The starting design was an antibody Fv directed at bacterial holo-[acyl-carrier-protein] synthase.

Target: MIFGIGTDIVRVGRMQEDLDRFGDRFSERILTSGELLDFRKNANKANFLARRFAAKEATVKAMGTGFRDGIQLHDIEVTHDAQGKPILAFHGRAQEFLQAKNIAVAHISLADEKDHAVAFVTLETN

Starting design: VH: QVQLVQSGAEVKKPGASVKVSCKAFGYTFTSYDIHWVRQAPGQGLEWVGWIDPKDGETNYAQKFQGRVTMTRDTSISTAYMELSRLRSDDTAVYYCARSTKKIFEFDIWGQGTMVTVSS VL: DIQMTQSPSSVSASVGDRVTIACRASESVLDFLNWYQQRPGKAPQLLIYAISTLQSGVPSRFSGSGSGTDFTLTINSLQPEDFATYYCQQSVFMPVTFGGGTKLEIK

Modelled complex:
């Protein structure tokens, strides 16, 4: 059963402005250590950040909580399967939330163009 | 005790400069950012900029670019904000505040320094 | 710049009341939303960070919630010492920006 859905759209130009002004301090505020490894390899830094910002926001919308009760940005991580498909990984309080709500499956789709990135997240119970 | 202690009130004429100090106590000065936030009488809070005390890196709000200089002296755990070419609308209480380097929540604030700009 | 809009600009309430203050960001700010309390003549004090995490020493009658662009601060069972102005603040986009403030007056 669908527990919740969430979507978010992020301006790439906004990410670029903050990267230009603040560099690594900006990306480190948003990304987990695992995501930072992928970020450093990616040629399109601002688009990468926009996709991750959108992913984390869409996820907490799908949870229906926002960031509440200790749920943090670094609790939500985008990883990839063997084929390069984006996969959500959950840690800390976000992981506890999923367990408490019997959320067994998370789906994510990411897309971007020159100016915007979008994320769509669906959470399912058993 | 973790605290930030600021220099005393200043009265300046238009066109002058002011330099406000902010001394840190009770924590490792270089481990946290120092931000400056001002509040005009009866008004809300306005961010001016920040400094990383470890390397002296600064970032200023566009409104203050070219008029503000933030510095620090790590040997005495003190940050400074200098605002030049003062105008009457620069009259405000100027606060320093610290944050972690990853999340800009301001958990410790100085007591504030009133800067009055009048003819 | 991210516009932070607070409502109401002021509110009067009695001791024991429940008060809710709203804050809206012009763009999504993830969990980079903080609340400050400023008593008259004093510096602001951090009340809540990351939307809902209470700063050490803050009474449990304070709570925060929200996501993305829409956030609330709630004070349950209002006390006389809660007479203050409250500010929301986003810190994910530079410049750091604050809401216009909500003045809470005790009847």
């Amino acid at each position: 059963m669908i527990f919740g859905i969430g979507t978010d759209i992020v301006r790439v130009g906004r990410m670029q402005e903050d990267l230009d002004r603040f560099g690594d301090r900006f990306s480190e505020r948003i990304l987990t250590s695992g995501e930072l490894l992928d970020f450093r390899k990616n040629a399109n830094k601002a688009n990468f950040l926009a996709r991750r910002f959108a992913a984390k926001e869409a996820t907490v919308k799908a949870m229906g909580t926002g960031f509440r009760d200790g749920i943090q940005l670094h609790d939500i991580e985008v990883t990839h399967d063997a084929q390069g498909k984006p996969i959500l990984a959950f840690h800390g309080r976000a992981q506890e939330f999923l367990q408490a709500k019997n959320i067994a499956v998370a789906h994510i789709s990411l897309a971007d163009e020159k100016d915007h990135a979008v994320a769509f997240v669906t959470l399912e119970t058993n | 005790q973790v605290q930030l202690v600021q220099s005393g009130a200043e009265v300046k004429k238009p066109g002058a400069s002011v330099k406000v100090s902010c001394k840190a106590f009770g924590y490792t000065f270089t481990s946290y950012d120092i931000h400056w936030v001002r509040q005009a009488p009866g008004q809300g809070l306005e961010w001016v900029g920040w400094i990383d005390p470890k390397d002296g890196e600064t970032n200023y709000a566009q409104k203050f670019q070219g008029r503000v200089t933030m510095t620090r002296d790590t040997s005495i755990s003190t940050a400074y904000m200098e605002l030049s070419r003062l105008r009457s609308d620069d009259t405000a209480v100027y606060y320093c505040a610290r944050s972690t380097k990853k999340i800009f929540e301001f958990d410790i604030w100085g007591q504030g320094t009133m800067v009055t700009v009048s003819s | 710049d991210i516009q932070m809009t607070q409502s109401p600009s002021s509110v009067s309430a009695s001791v024991g009341d429940r008060v809710t203050i709203a804050c809206r960001a012009s763009e999504s700010v993830l969990d980079f939303l903080n609340w400050y309390q400023q008593r008259p003549g004093k510096a602001p004090q951090l009340l809540i960070y990351a939307i809902s995490t209470l700063q050490s020493g803050v009474p449990s009658r304070f709570s925060g919630s929200g996501s993305g662009t829409d956030f609330t601060l709630t004070i349950n069972s209002l006390q006389p010492e809660d007479f203050a102005t409250y500010y929301c603040q986003q810190s994910v986009f530079m410049p750091v920006t604050f809401g216009g403030g909500t003045k809470l007056e005790i009847k």

All structures and binding outcomes here were predicted, and none was tested experimentally. Residues are numbered sequentially along each chain, not by an antibody scheme. Binder residues are marked heavy or light, and all others belong to the target.

Light Leu30, Phe93 and Met94 lay against a largely hydrophobic surface that included Met15, Phe22, Phe53, Phe67 and Leu73. Heavy Asp33 and Asp52 formed salt bridges with the target's Arg25, while both CDR3 loops hydrogen-bonded to its Arg29. Each mutant was compared with the reference, the best design up to that point.

## Heavy Glu57 to Leu

Heavy Glu57, in CDR-H2, only grazed Arg25. With Leu, predicted affinity rose above that of the starting design, and the mutant became the reference. Leu remained peripheral, but light Val92 gained contacts with Arg29 and Ile30 as some other light-chain packing was lost, suggesting an indirect benefit.

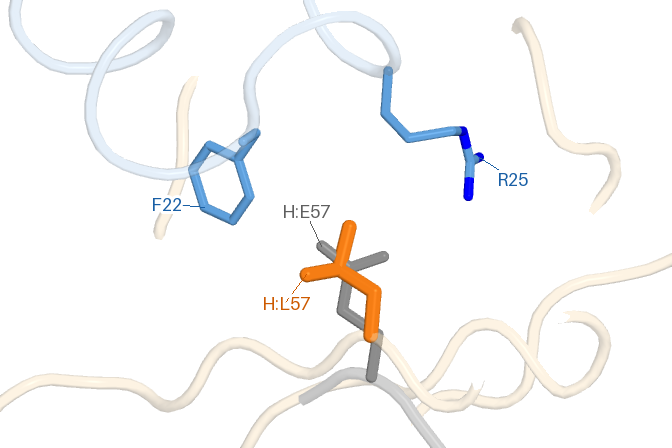
Heavy Glu57 (gray) to Leu (orange), with target Phe22 and Arg25 in blue. Throughout, dashed lines are the polar contacts of just the one model drawn; some don't hold up in repeat predictions, and the text doesn't count them.

## Light Val92 to Pro

Light Val92, in CDR-L3, rested against Ile30 and hydrogen-bonded to Arg29 through its backbone. The Pro mutant was predicted to engage the target far less strongly than the reference. It could not be placed reliably, so any distortion of the loop by proline remained conjecture.

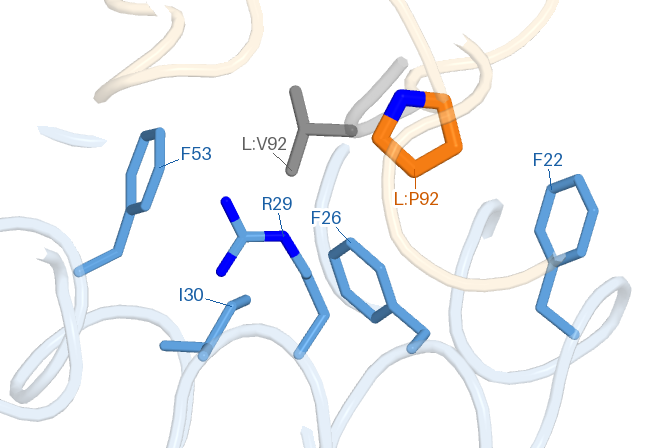
Light Val92 to Pro, with target Arg29, Ile30 and Phe53.

## Heavy Asp107 to Asn

Heavy Asp107, in CDR-H3, made no lasting target contact. Predicted affinity improved with Asn, and the substitution was kept. Asn made no lasting contact either, and heavy Asn59 lost a hydrogen bond to Arg21, so the contacts did not explain the gain.

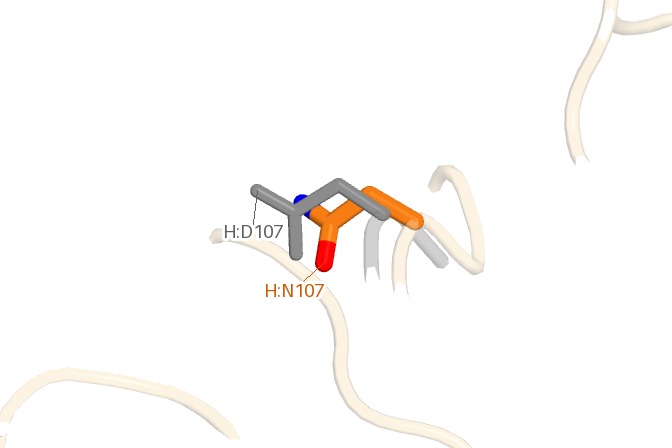
Heavy Asp107 to Asn, with no target residue near enough to show.

## Light Val92 to Pro on the updated reference

Light Val92 still touched Arg29 and Ile30. With Pro, the binder was again expected to bind far less tightly. No dependable binding geometry emerged, consistent with a loop unable to accommodate proline's constrained backbone.

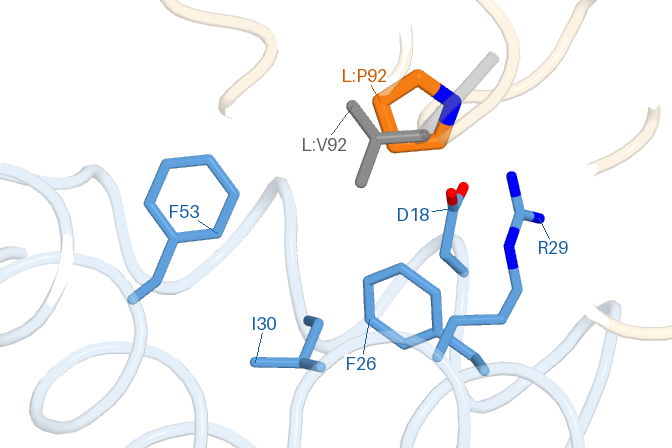
Light Val92 to Pro, with target Phe26, Arg29 and Ile30.

## Light Leu30 to Tyr

Light Leu30, in CDR-L1, sat among Phe53, Lys56, Glu57 and Leu73. Tyr was a predicted setback. The ring reached Phe67, but the Lys56 contact and a backbone hydrogen bond to Glu57 disappeared, as did some light-chain contacts with Arg29. Its bulk may have displaced the surrounding loops.

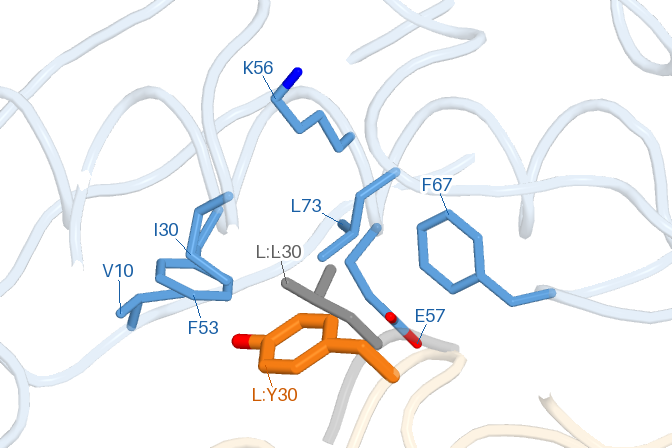
Light Leu30 to Tyr, with target Phe53, Lys56, Glu57, Phe67 and Leu73.

## Light Glu27 to Phe

In the reference, light Glu27 of CDR-L1 only brushed Arg11 and Arg14. The Phe mutant's predicted affinity stayed about level, and it was not adopted. The ring settled against Arg14 and Phe53, perhaps only offsetting the loss of a negative charge near the arginines.

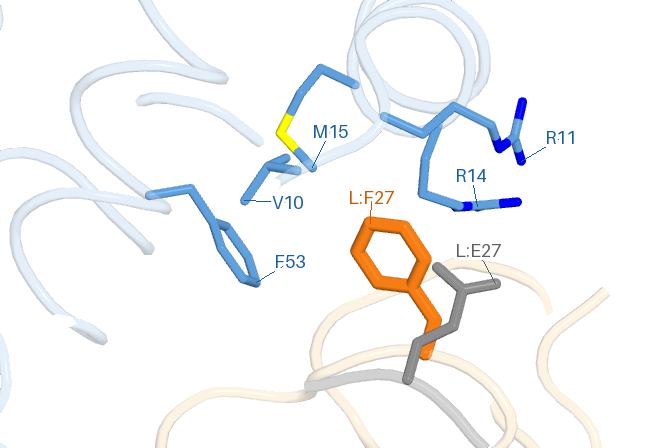
Light Glu27 to Phe, with target Arg11, Arg14 and Phe53.

## Light Val92 to Tyr

Light Val92, in contact with Arg29 and Ile30, was changed to Tyr. The modelled mutant engaged the target far less strongly than the reference, and its placement was uncertain. Together with the proline results, this suggested a need for both compact size and an ordinary backbone.

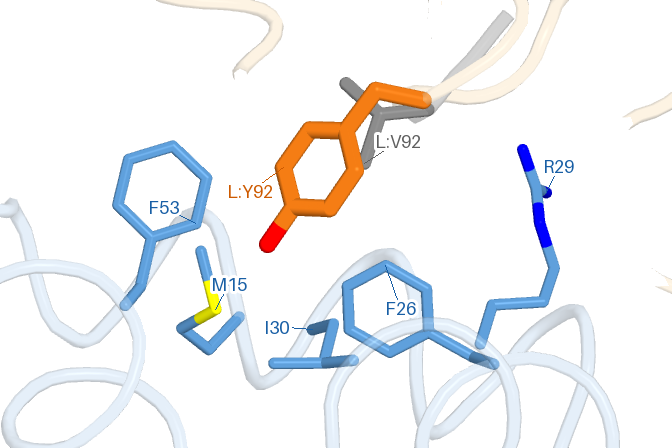
Light Val92 to Tyr, with target Phe26, Arg29, Ile30 and Phe53.

## Heavy Ile103 to Tyr and light Pro95 to Thr

Heavy Ile103 (CDR-H3) lightly touched Arg29, and light Pro95 (CDR-L3) skimmed Arg21. Predicted affinity improved greatly with the pair, and both substitutions entered the reference.

Tyr loosely approached Arg29, Gln72, Leu73 and His74, while Thr made no persistent contact. Light Ala50 gained contact with Gln72, and hydrogen bonds formed from light Ser52 to Gly70 and heavy Asn59 to Arg21. Some contacts with Asp18, Arg29 and Ile30 were lost. The binder may have settled differently, but neither substitution could be credited alone.

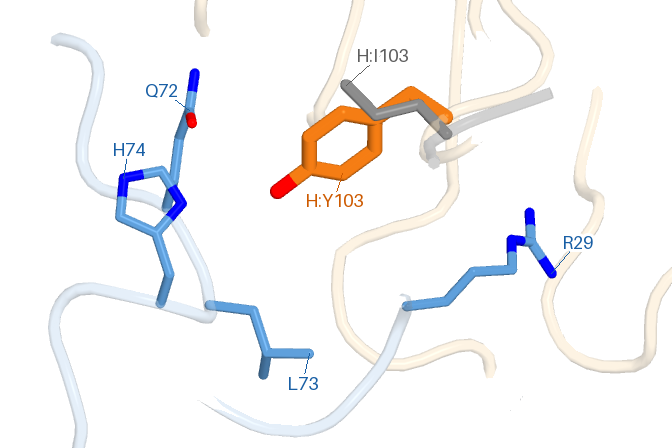
Heavy Ile103 to Tyr, with target Arg29, Gln72, Leu73 and His74.

## Light Ala50 to Val and light Phe93 to Leu

Light Ala50 (CDR-L2) touched Gln72, while light Phe93 (CDR-L3) nestled among Arg14, Met15, Asp18, Phe26 and Phe53. With both substitutions, the binder was expected to bind less tightly. Val still met Gln72, but Leu retained only Arg14 and Phe26. Poorer filling of this pocket was a plausible, though not isolated, cause.

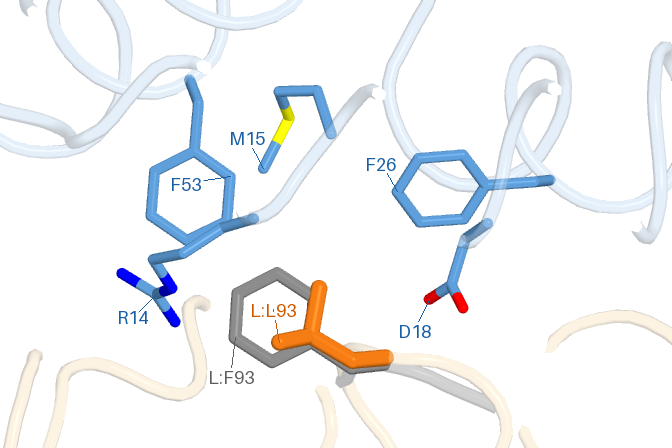
Light Phe93 to Leu, with target Arg14, Met15, Asp18, Phe26 and Phe53.

## Light Met94 to Trp

Light Met94, in CDR-L3, lay against Phe22, Arg25, Phe26 and Arg29. Trp was a large predicted setback. It touched the same residues, but CDR-H3 lost contacts with Arg25 and Arg29. The rigid indole probably crowded a site that suited flexible methionine.

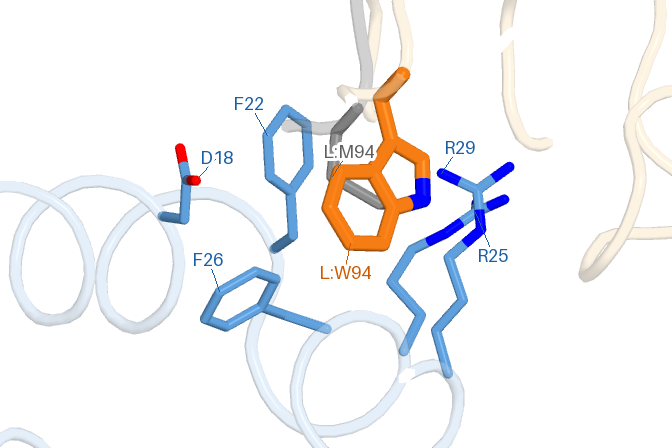
Light Met94 to Trp, with target Phe22, Arg25, Phe26 and Arg29.

## Heavy Lys101 to Tyr and light Asp31 to Tyr

Heavy Lys101 (CDR-H3) contacted Arg25 despite their like charges, and light Asp31 (CDR-L1) touched Phe67 and Leu73. The double mutant's predicted affinity sank far below the reference. The heavy-chain Tyr gained hydrogen bonds to Glu28 and Arg29, and the light-chain Tyr reached Gln72. Arg25 exchanged its salt bridge with heavy Asp33 for one with heavy Asp55. That rearrangement may have been costly, although either substitution could have been responsible.

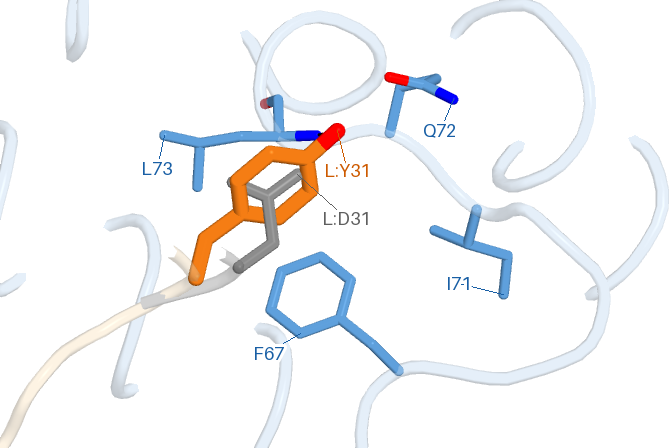
Light Asp31 to Tyr, with target Phe67, Gln72 and Leu73.

## Heavy Lys102 to Glu and light Asp31 to Tyr

Heavy Lys102 (CDR-H3) lay along Arg29, and light Asp31 against Phe67 and Leu73. This mutant was computed to engage the target less strongly than the reference. Glu kept a backbone hydrogen bond to Arg29 but lost the packing and formed no salt bridge. Tyr again reached Gln72, while CDR-L1 lost hydrogen bonds to Glu57. Either loss might have accounted for the decline.

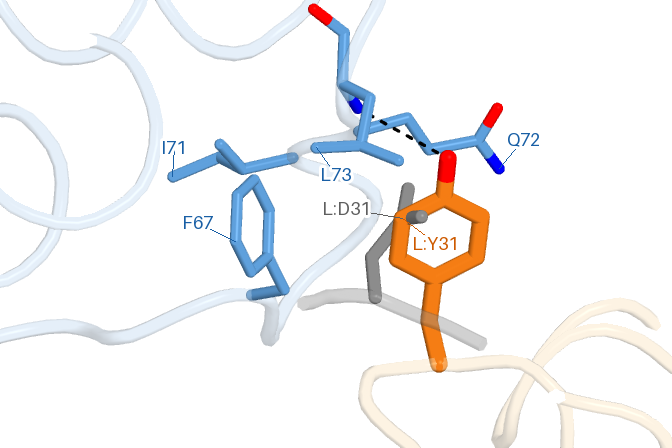
Light Asp31 to Tyr, with target Phe67, Ile71, Gln72 and Leu73.

## Heavy Tyr103 to Glu

Heavy Tyr103 made glancing contact with Arg29, Gln72, Leu73 and His74. Predicted affinity was roughly maintained with Glu, and the reference stood. Glu brushed Arg29 and Gln72, and heavy Phe104 regained contact with Arg29, so the aromatic ring appeared dispensable.

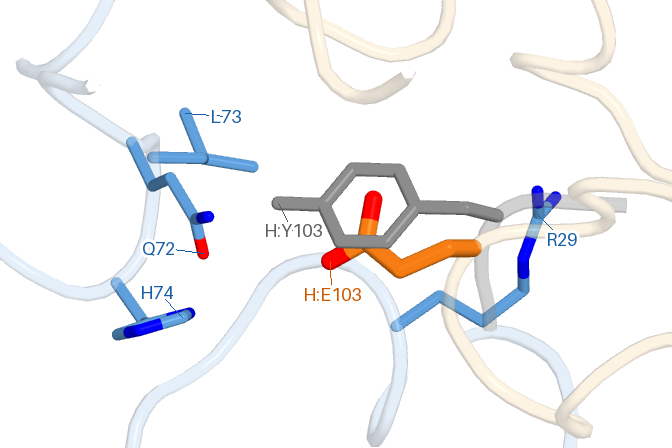
Heavy Tyr103 to Glu, with target Arg29, Gln72, Leu73 and His74.

## Light Asp31 to Glu and light Tyr49 to Asn

Light Asp31 touched Phe67 and hydrogen-bonded to the Leu73 backbone, while light Tyr49, in the framework, grazed Gln72. With both substitutions, weaker binding was expected. Glu preserved the aspartate's contacts, but Asn made no stable contact and light Ala50 lost Gln72. The tyrosine may have supported CDR-L2, though it was not tested separately.

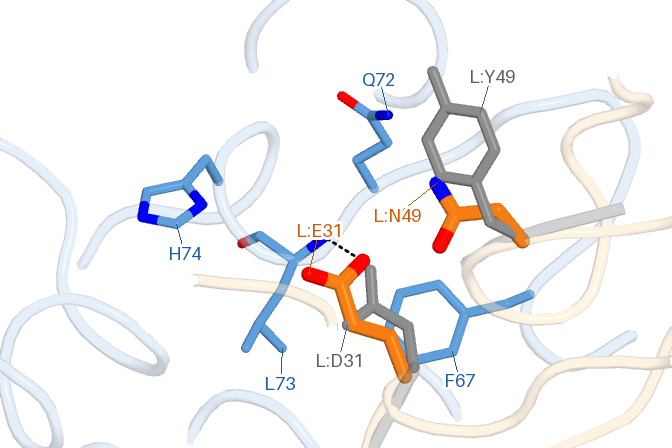
Light Asp31 to Glu and light Tyr49 to Asn, with target Phe67, Gln72 and Leu73.

## Light Ser52 to Asp

Light Ser52, in CDR-L2, leaned on Arg68 and hydrogen-bonded to the Gly70 backbone. Asp was a predicted setback. It added a hydrogen bond to the Asp69 backbone, but light Ala50 and light Thr53 both lost Gln72. Those losses, and possibly repulsion from Asp69, seemed to outweigh the new bond.

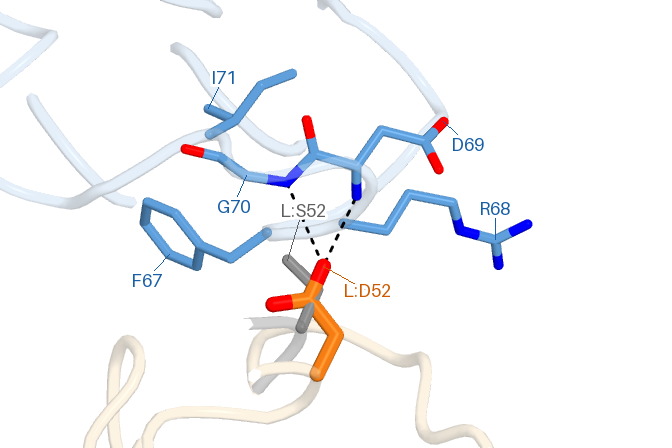
Light Ser52 to Asp, with target Arg68, Asp69 and Gly70.

## Heavy Leu57 to Ile

Heavy Leu57 just reached Arg21 and Phe22. The Ile mutant's predicted affinity stayed about level, and Leu was retained. Ile made firmer contact with Phe22, but this peripheral site appeared to accept either isomer.

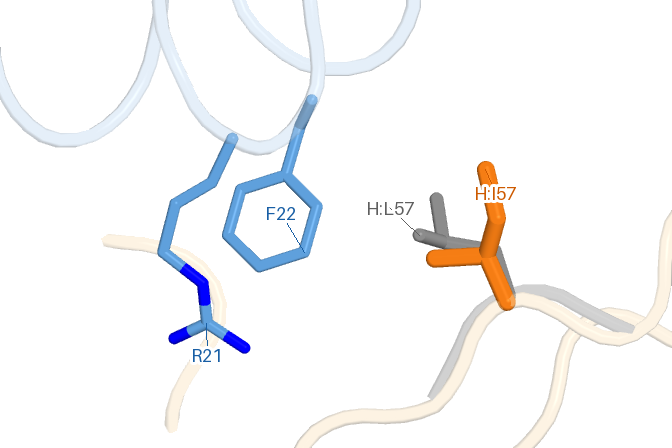
Heavy Leu57 to Ile, with target Arg21 and Phe22.

## Heavy Asp33 to Glu

Heavy Asp33, in CDR-H1, formed a salt bridge with Arg25. The Glu mutant was predicted to engage the target about as strongly as the reference and was not adopted. The bridge was lost, perhaps at little cost because heavy Asp52 also paired with Arg25.

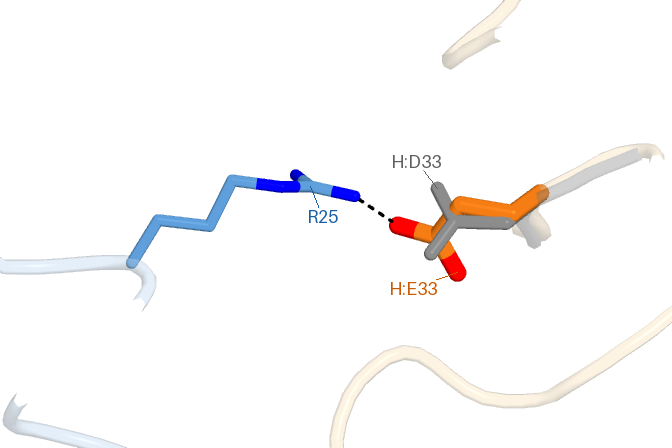
Heavy Asp33 to Glu, with target Arg25.

## Final design and target preferences

The best design combined heavy Glu57 to Leu, heavy Ile103 to Tyr, heavy Asp107 to Asn and light Pro95 to Thr. It was predicted to bind far better than the starting design, with a confidently modelled interface.

Final design: VH: QVQLVQSGAEVKKPGASVKVSCKAFGYTFTSYDIHWVRQAPGQGLEWVGWIDPKDGLTNYAQKFQGRVTMTRDTSISTAYMELSRLRSDDTAVYYCARSTKKYFEFNIWGQGTMVTVSS VL: DIQMTQSPSSVSASVGDRVTIACRASESVLDFLNWYQQRPGKAPQLLIYAISTLQSGVPSRFSGSGSGTDFTLTINSLQPEDFATYYCQQSVFMTVTFGGGTKLEIK

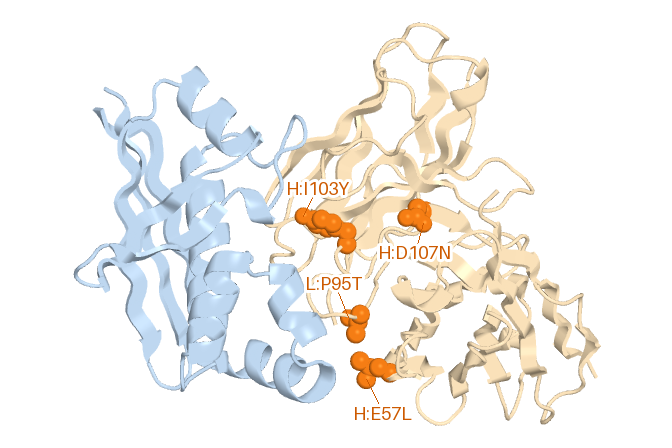
The final complex, with the target pale blue, the binder pale orange and the substituted side chains as orange spheres.

The predictions favored a closely fitted hydrophobic core on the light chain. This meant aliphatic light Leu30 against Phe53 and Leu73, compact light Val92 beside Arg29, flexible light Met94 against Phe22 and Phe26, and probably aromatic light Phe93 against Met15 and Phe53. Around that core, the best design offered heavy-chain acids to Arg25, CDR3 backbone hydrogen bonds to Arg29, CDR-L1 hydrogen bonds to Glu57, and small, neutral CDR-L2 side chains to the target loop from Arg68 to Gln72.

The predicted gains came from positions with little direct contact, among which heavy 57 accepted Leu or Ile and heavy 103 accepted Tyr or Glu. The predictions disfavored large aromatics at light 30, 92 and 94, proline at light 92, and aspartate at light 52. Every mutant that replaced light Asp31 also fared worse, although each carried a second substitution.